The target was a bacterial acylphosphatase, with this sequence: MKGTRWLFSGRVQGVGFRWTCAERARLLGLDGWVRNLPDGRVEVLAQGPAGLVRQLLDHMKSNPGSIHVDTVTESPEPAEPAEPGFRVRR

The starting nanobody, numbered sequentially rather than by an antibody scheme, was: EVQLVESGGGQVETGGSLRLSCQASGSTSGIKLMAWFRQRPGKEREFVATIVSRINYPTYGSSVKGRFTISRDNAKSTVYLQMNSLKPEDTAVYYCYAKGRSSGSWGQGTQVTVSS

Predicted complex (target, then binder):
């Protein structure tokens, strides 16, 4: 099993991105985490079936609430020993 | 460890209906989400519908929304997929998926064939 990593750029910090992302990921049964980066981007790791991982990406790109995504960089990640659940990290 | 068994597949004419069932067994108390996926000929396995166990909240893929309904029977650890207004494009092997605390499990699949 492999995870997917995203780097979101745009108006993505201070606008509820991390909480919105975690809420949706939990509804989709995904494991992983979301965190703010010092450069103003938001980093997301999502682990689960590809179709559910794609649903999370599509939701965040729909610009819910005050969120405005400019670009997303996607990369595969090797699977790690799972921490169950989806967390907001520092 | 969760074992999943799908049933209810078969052949049906365009416009027809089928109801798929997925029975979970084993360590079922930890199941957080159950879902249906399908693999159409020559395609990757794709999302069809999910249901979150705790809140009974459904989510659907765009190609099936309005035609398919996912539901579950908590007492039997069973999830259903009611498929209405079937089209030839719905022809696929349908797989049940269950997400537990740390890992997910897949069923072996059931064939659905929709004829013109």
């Amino acid at each position: 099993m492999k995870g997917t990593r995203w780097l979101f750029s745009g108006r993505v910090q201070g606008v509820g991105f991390r909480w919105t992302c975690a809420e949706r990921a939990r509804l989709l049964g995904l494991d992983g985490w979301v965190r703010n980066l010092p450069d103003g981007r938001v980093e997301v790791l999502a682990q689960g079936p590809a179709g559910l991982v794609r649903q999370l990406l599509d939701h965040m790109k729909s610009n819910p609430g005050s969120i405005h995504v400019d670009t997303v960089t996607e990369s595969p990640e090797p699977a790690e020993p799972a921490e169950p659940g989806f967390r907001v990290r520092r | 460890e969760v074992q999943l068994v799908e049933s209810g597949g078969g052949q049906v004419e365009t416009g027809g209906s089928l109801r798929l069932s997925c029975q979970a067994s084993g360590s079922t108390s930890g199941i957080k989400l159950m879902a249906w996926f399908r693999q159409r000929p020559g395609k990757e396995r794709e999302f069809v519908a999910t249901i979150v166990s705790r809140i009974n909240y459904p989510t659907y893929g765009s190609s099936v929304k309005g035609r398919f309904t996912i539901s579950r029977d908590n007492a039997k650890s069973t999830v259903y997929l009611q498929m209405n207004s079937l089209k030839p494009e719905d022809t696929a092997v349908y797989y049940c998926y269950a997400k537990g605390r740390s890992s997910g499990s897949w069923g072996q699949g059931t064939q659905v064939t929709v004829s013109s």

All structures and outcomes here were computed with a structural model, so they are plausible predictions that no measurement has confirmed.

We begin with a pair of nanobody mutations, Ile55Lys in CDR2 and Tyr97His in CDR3. Ile55 had grazed the target's Leu27, while Tyr97 had rested against its Pro49. The variant scored far below the starting design, our initial reference, and the model could not place it reliably. Aromatic rings pack well against proline, so a smaller, more polar histidine may have served poorly, though the lysine could also have been responsible.

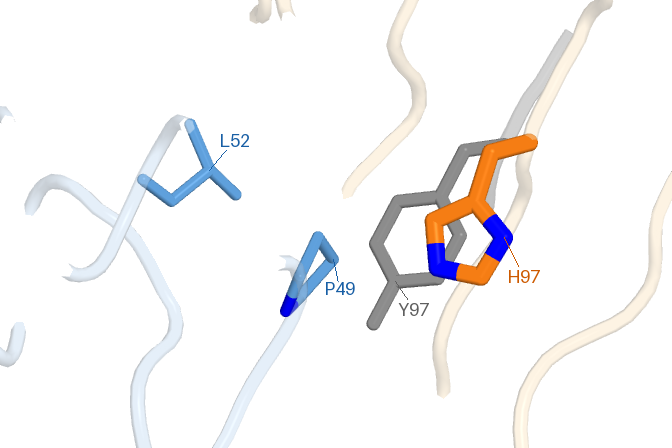
Tyr97His beside the target's Pro49 and Leu52, with the old side chain in gray, the new one in orange and target residues in blue. Only one of the repeated predictions is pictured each time, with dashes for its possible hydrogen bonds; a bond that most other predictions lack is treated as absent in the text.

Lys99His changed a CDR3 residue that formed a salt bridge with the target's Asp31. This alone was predicted to weaken binding greatly, leaving no dependable pose. Histidine is shorter than lysine and mostly neutral, so it probably could not maintain the charge pair.

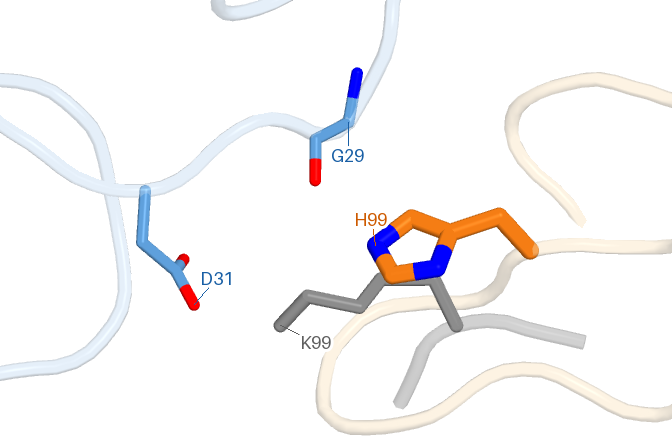
Lys99His with the target's Gly29 and Asp31.

Tyr57Phe removed a hydroxyl from a CDR2 residue with no stable target contact. The variant scored level with the reference and was not kept. Phenylalanine made no stable contact either, so there was apparently little to gain or lose.

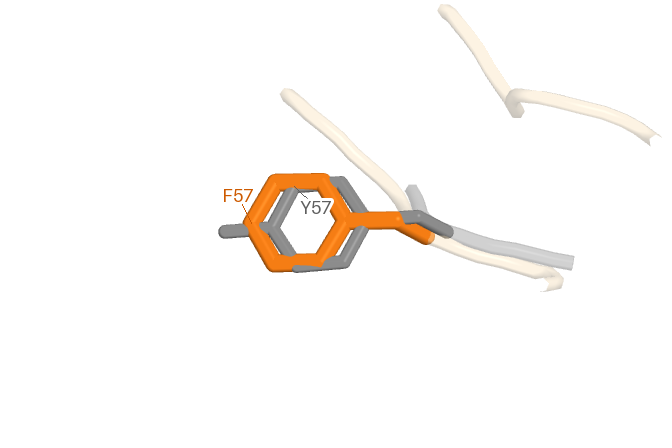
Tyr57Phe, with no target residue near enough to draw.

Next came Leu33Glu, Tyr97Glu, Lys99Asn and Arg101Gly. On the target, Leu33 of CDR1 had lain against Leu28, Tyr97 against Pro49, Lys99 had paired with Asp31, and Arg101 had brushed Pro84. The combination underperformed badly in silico, with no convincing complex. It put acids against nonpolar surfaces and removed the salt bridge, any of which might have sufficed.

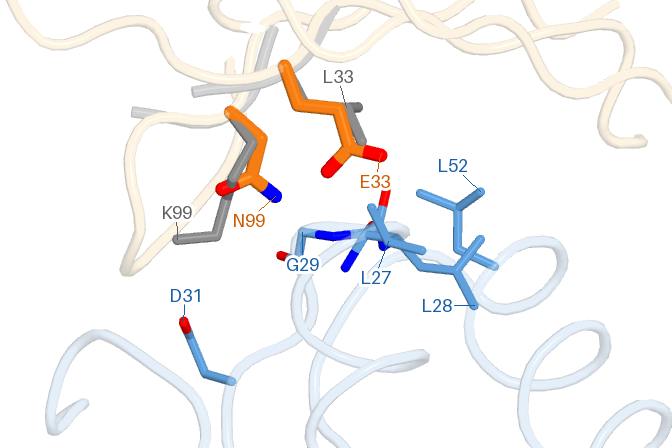
Leu33Glu and Lys99Asn, overlaid on the earlier pose, with the target's Leu27, Leu28, Gly29, Asp31 and Leu52.

Tyr97Ile with Lys99Arg offered gentler replacements for the partners of the target's Pro49 and Asp31. Predicted binding was much weaker, and the pose became uncertain. Keeping a hydrophobic side chain and a positive charge was not enough. Shape may have mattered too, although we cannot say at which position.

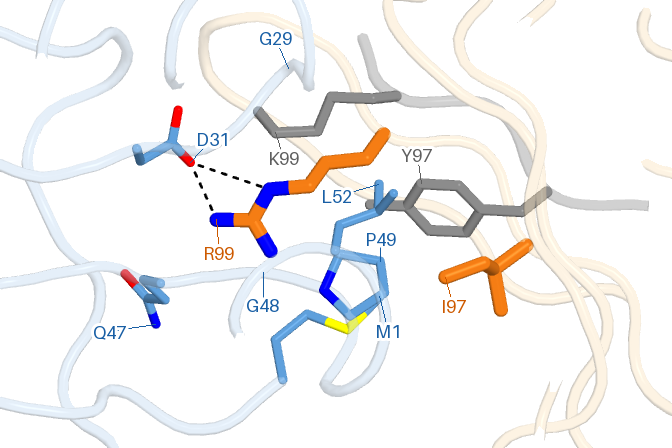
Lys99Arg and Tyr97Ile amid target residues including Asp31, Pro49 and Leu52.

Val52Thr and Tyr97Phe altered the CDR2 valine that leaned on the target's Leu27 and the ring that met its Pro49. This variant fell far below the reference and had no trustworthy pose. Perhaps the tyrosine hydroxyl mattered, or threonine suited the leucine poorly; the earlier contacts do not settle it.

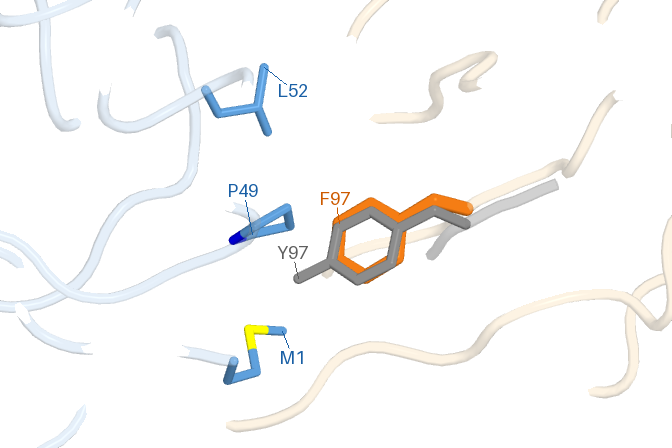
Tyr97Phe with the target's Met1, Pro49 and Leu52.

Tyr97Ala, by itself, cut the side chain facing the target's Pro49 down to a methyl group. It was predicted to weaken binding severely, and no reliable placement emerged. Here the effect belonged to one position, suggesting that the tyrosine anchored the nanobody on the proline's loop.

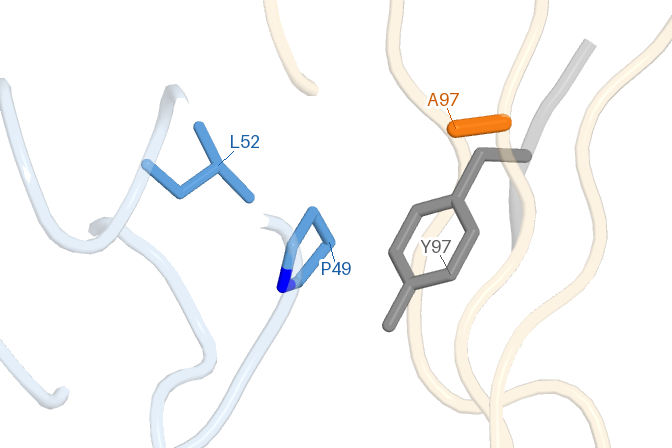
Tyr97Ala with the target's Pro49 and Leu52.

Another variant combined Ile55Thr, Tyr97Ala, Arg101Leu and Ser102Trp. Besides the tyrosine's contact with the target's Pro49, these positions had only skimmed it: Ile55 at Leu27, Arg101 at Pro84, and Ser102 at Asp31 and Pro84. It underperformed by a wide margin in silico, without a settled pose. Since Tyr97Ala had done that alone, we learned little about its companions.

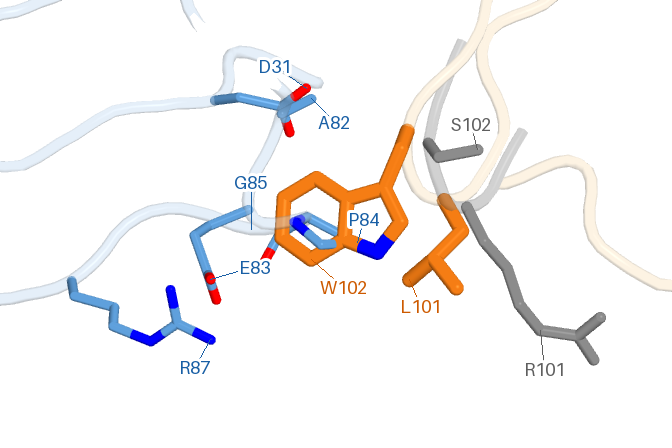
Ser102Trp and Arg101Leu, overlaid on the earlier pose, near target residues including Asp31, Pro84 and Arg87.

Then came Leu33Lys, Tyr97Arg, Arg101Met and Ser102Gly. The first two replaced residues packed against the target's Leu28 and Pro49, and the others had lightly met Pro84, with Ser102 also near Asp31. The score dropped far below the reference, and the model found no credible complex. As with the glutamates, burying charges against nonpolar surfaces was a likely cost.

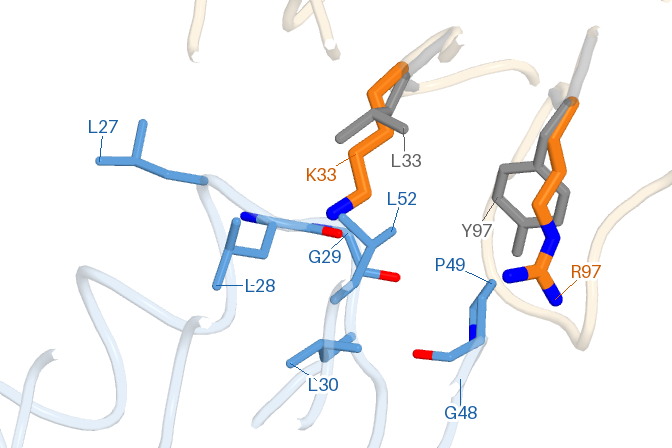
Leu33Lys and Tyr97Arg, overlaid on the earlier pose, with target residues including Leu28, Pro49 and Leu52.

Ile55Thr was now tried alone, at the position that had just reached the target's Leu27. It outperformed the starting design in silico and became the reference. Threonine made no lasting target contact, so no direct interaction explains the gain. A more polar residue may simply have suited this edge of CDR2.

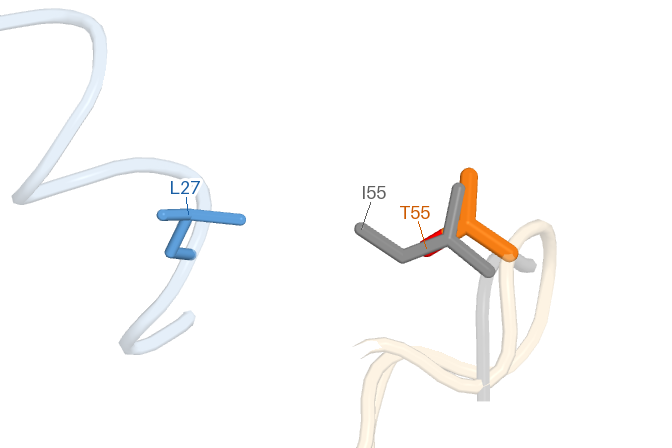
Ile55Thr with the target's Leu27.

On that background, Val52Ala and Lys99Phe changed the partners of the target's Leu27 and Asp31. Together they were predicted to weaken binding sharply, and the pose was no longer well defined. Phenylalanine cannot pair with a carboxylate, which fits the earlier histidine result, though shortening the valine may also have hurt.

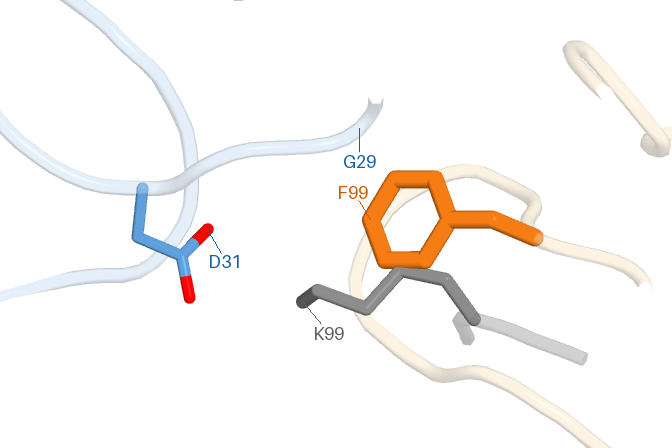
Lys99Phe with the target's Gly29 and Asp31.

The following variant carried Thr50Val, Tyr57Phe, Ser102Gln and Gly104Val. In the current reference, Thr50 sat against the target's Leu52 and Tyr57 against Leu27, while Ser102 grazed Asp31 and Pro84, and Gly104 grazed Met1. It scored far below the reference and could not be positioned with confidence. The contacts single out no cause, although replacing a flexible glycine with valine might have strained CDR3.

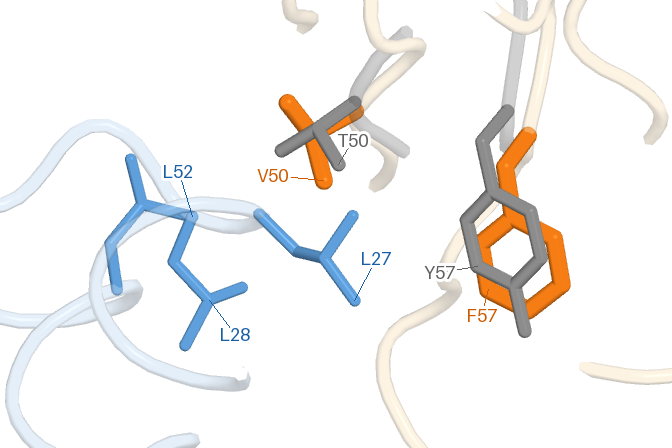
Thr50Val and Tyr57Phe with the target's Leu27, Leu28 and Leu52.

Leu33Val shortened the CDR1 side chain lying against the target's Leu28. This was predicted to strengthen binding, and it became the reference, retaining Thr55. Valine kept the Leu28 contact and added the target's Gly29, which the nanobody's Lys99 now also touched. A compact hydrophobic residue probably let the nanobody sit closer where the target's helix turned into a loop.

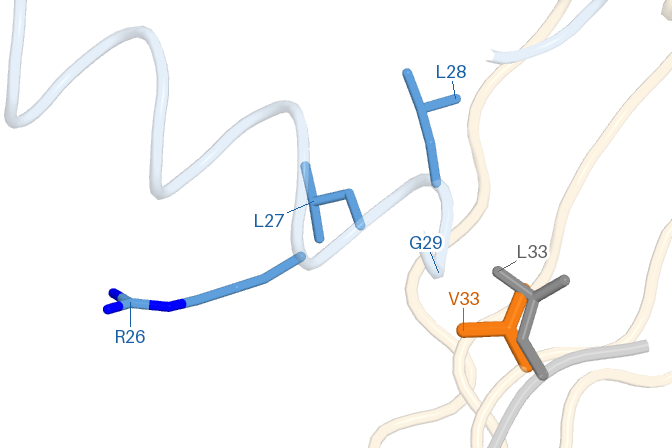
Leu33Val with the target's Arg26, Leu27, Leu28 and Gly29.

Ser102Arg and Gly104Ser both lay in CDR3. Ser102 had made glancing contact with the target's Asp31 and Pro84, while Gly104 had no consistent partner in this reference. The pair scored above the reference and replaced it. Arg102 packed against Pro84, and Ser104 had no regular contact. Arginine's long side chain may have supplied useful surface against the proline, but neither mutation was tested alone.

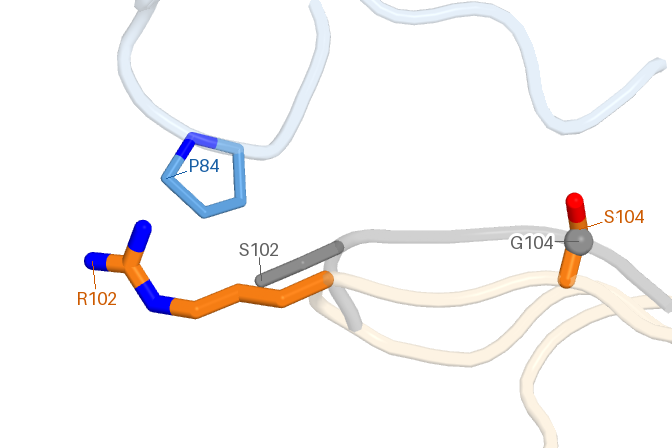
Ser102Arg and Gly104Ser with the target's Pro84.

Back in CDR2, we come to Tyr57Lys with Thr59Asn. Tyr57 had rested on the target's Leu27, and Thr59 had lightly touched Arg24, Leu27, Leu28 and Gln55. The variant underperformed in silico and was set aside. Lys57 still lay against Leu27, and Asn59 made a hydrogen bond to Arg24. That bond may not have paid for losing a broad aromatic surface against the leucine.

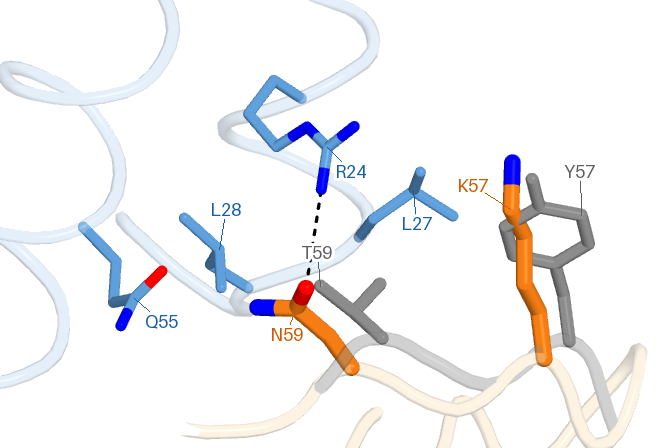
Thr59Asn and Tyr57Lys with the target's Arg24, Leu27, Leu28 and Gln55.

Met34Val changed a CDR1 residue that had no regular contact with the target. Predicted binding was essentially unchanged, and the reference stayed. Valine also remained out of contact, which probably explains the indifference.

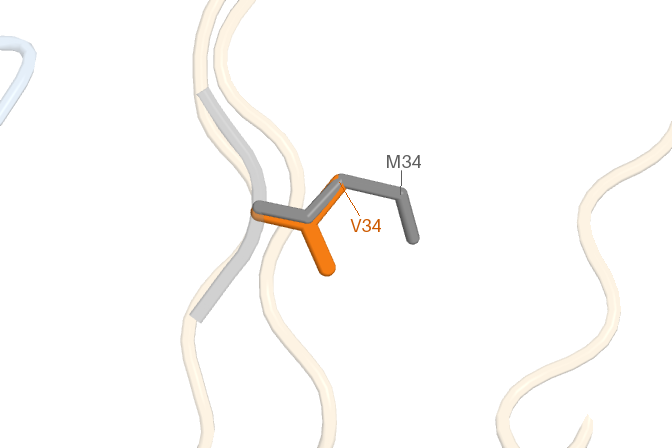
Met34Val, with no target residue within drawing range.

Asn56Asp introduced a negative charge at a CDR2 position without a stable target partner. It performed on a par with the reference in silico and was not adopted. The aspartate found no partner either, so its charge seemed to matter little here.

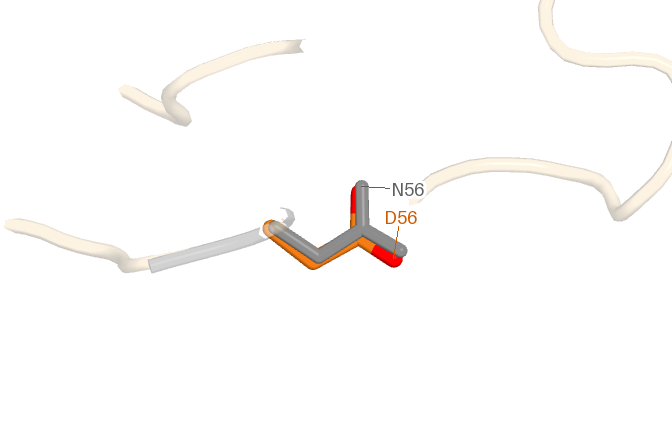
Asn56Asp, with no target residue close enough to show.

Lys32Ile, Met34Val, Val52Asn and Tyr57Phe then arrived together. The two CDR1 residues had lacked stable contacts, whereas Val52 and Tyr57 had both pressed on the target's Leu27. This variant outperformed the reference in silico and took its place. Asn52 kept the packing and added a hydrogen bond to the Leu27 backbone, Phe57 stayed on Leu27, Ile32 brushed the target's Arg26 and Gly29, and Val34 remained out of contact. Elsewhere, the nanobody's Thr50 and Tyr97 gained packing against the target's Leu52, and Thr59 against Leu28, while Lys99 lost its contact with Gly29.

Carbonyls near a helix's end are often free to accept hydrogen bonds, which makes Asn52 an appealing explanation. Met34Val and Tyr57Phe had each been neutral on earlier backgrounds, but the gain cannot be assigned to any one mutation.

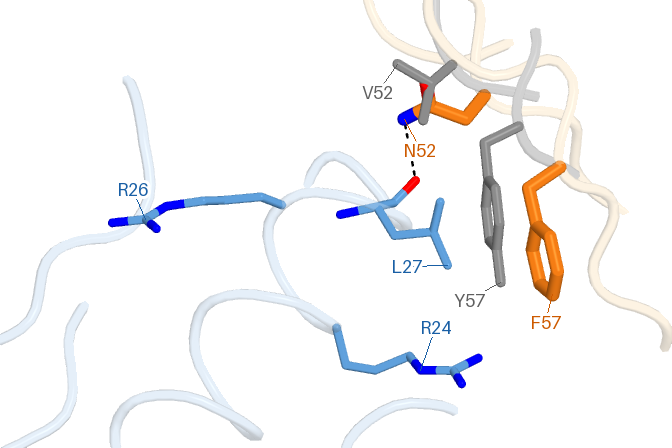
Val52Asn and Tyr57Phe with the target's Arg24, Arg26 and Leu27.

Val33Pro, Thr50Asp, Lys99Ser and Arg102Ile were made on this new reference. On the target, Val33 had met Leu28 and Gly29, Thr50 had met Leu52, Lys99 had paired with Asp31, and Arg102 had lain on Pro84. The set was predicted to weaken binding drastically, leaving no reliable pose. Losing the salt bridge, placing an acid against leucine and constraining CDR1 with proline were all plausible causes.

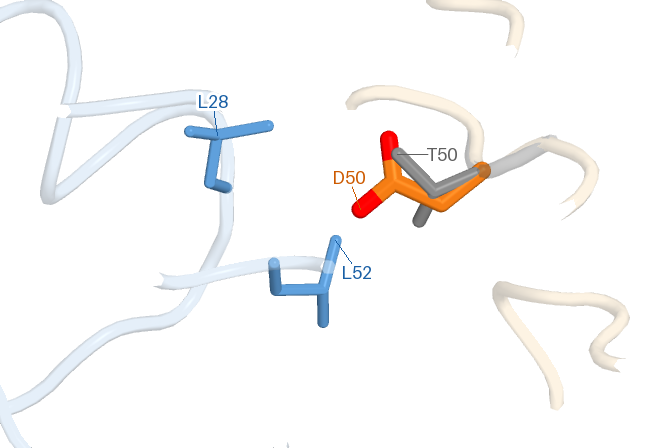
Thr50Asp, overlaid on the earlier pose, with the target's Leu28 and Leu52.

The best design overall therefore carried Lys32Ile, Leu33Val, Met34Val, Val52Asn, Ile55Thr, Tyr57Phe, Ser102Arg and Gly104Ser. It scored far above the start, with a confidently predicted interface.

Its sequence was: EVQLVESGGGQVETGGSLRLSCQASGSTSGIIVVAWFRQRPGKEREFVATINSRTNFPTYGSSVKGRFTISRDNAKSTVYLQMNSLKPEDTAVYYCYAKGRRSSSWGQGTQVTVSS

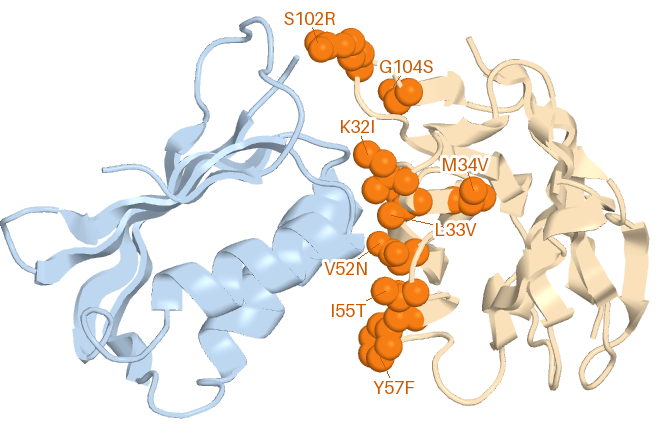
The whole final complex, with the target in pale blue, the nanobody in pale orange and side chains that differ from the start as orange spheres.

So what did this target want? The predictions favored a largely nonpolar interface with a salt bridge beside it. The nanobody's Tyr97 covered the target's Pro49 and Leu52, and Lys99 paired with Asp31. Every variant altering either fared much worse, although only Tyr97Ala and Lys99His isolated those positions. The framework residues Phe37 and Trp106 also lay against Pro49, while Phe37, Phe47 and Thr50 covered Leu52, with Phe47 reaching the target's Gly51 and Gln55. Those framework aromatics were never varied.

Around the target's Leu27, Leu28 and Gly29, the predictions favored a compact valine at nanobody position 33 and threonine at 55, just outside the interface. The best design also had an asparagine at 52 to bond with the backbone, an aromatic ring at 57 and threonine at 59, with arginines at 101 and 102 against the target's Pro84. These were supported only in combination.

The predictions argued against replacing Tyr97 or Lys99 and, less directly, against putting charges on the nonpolar patch or trading its packing for a peripheral hydrogen bond. They favored keeping those anchors and refining the fit around them.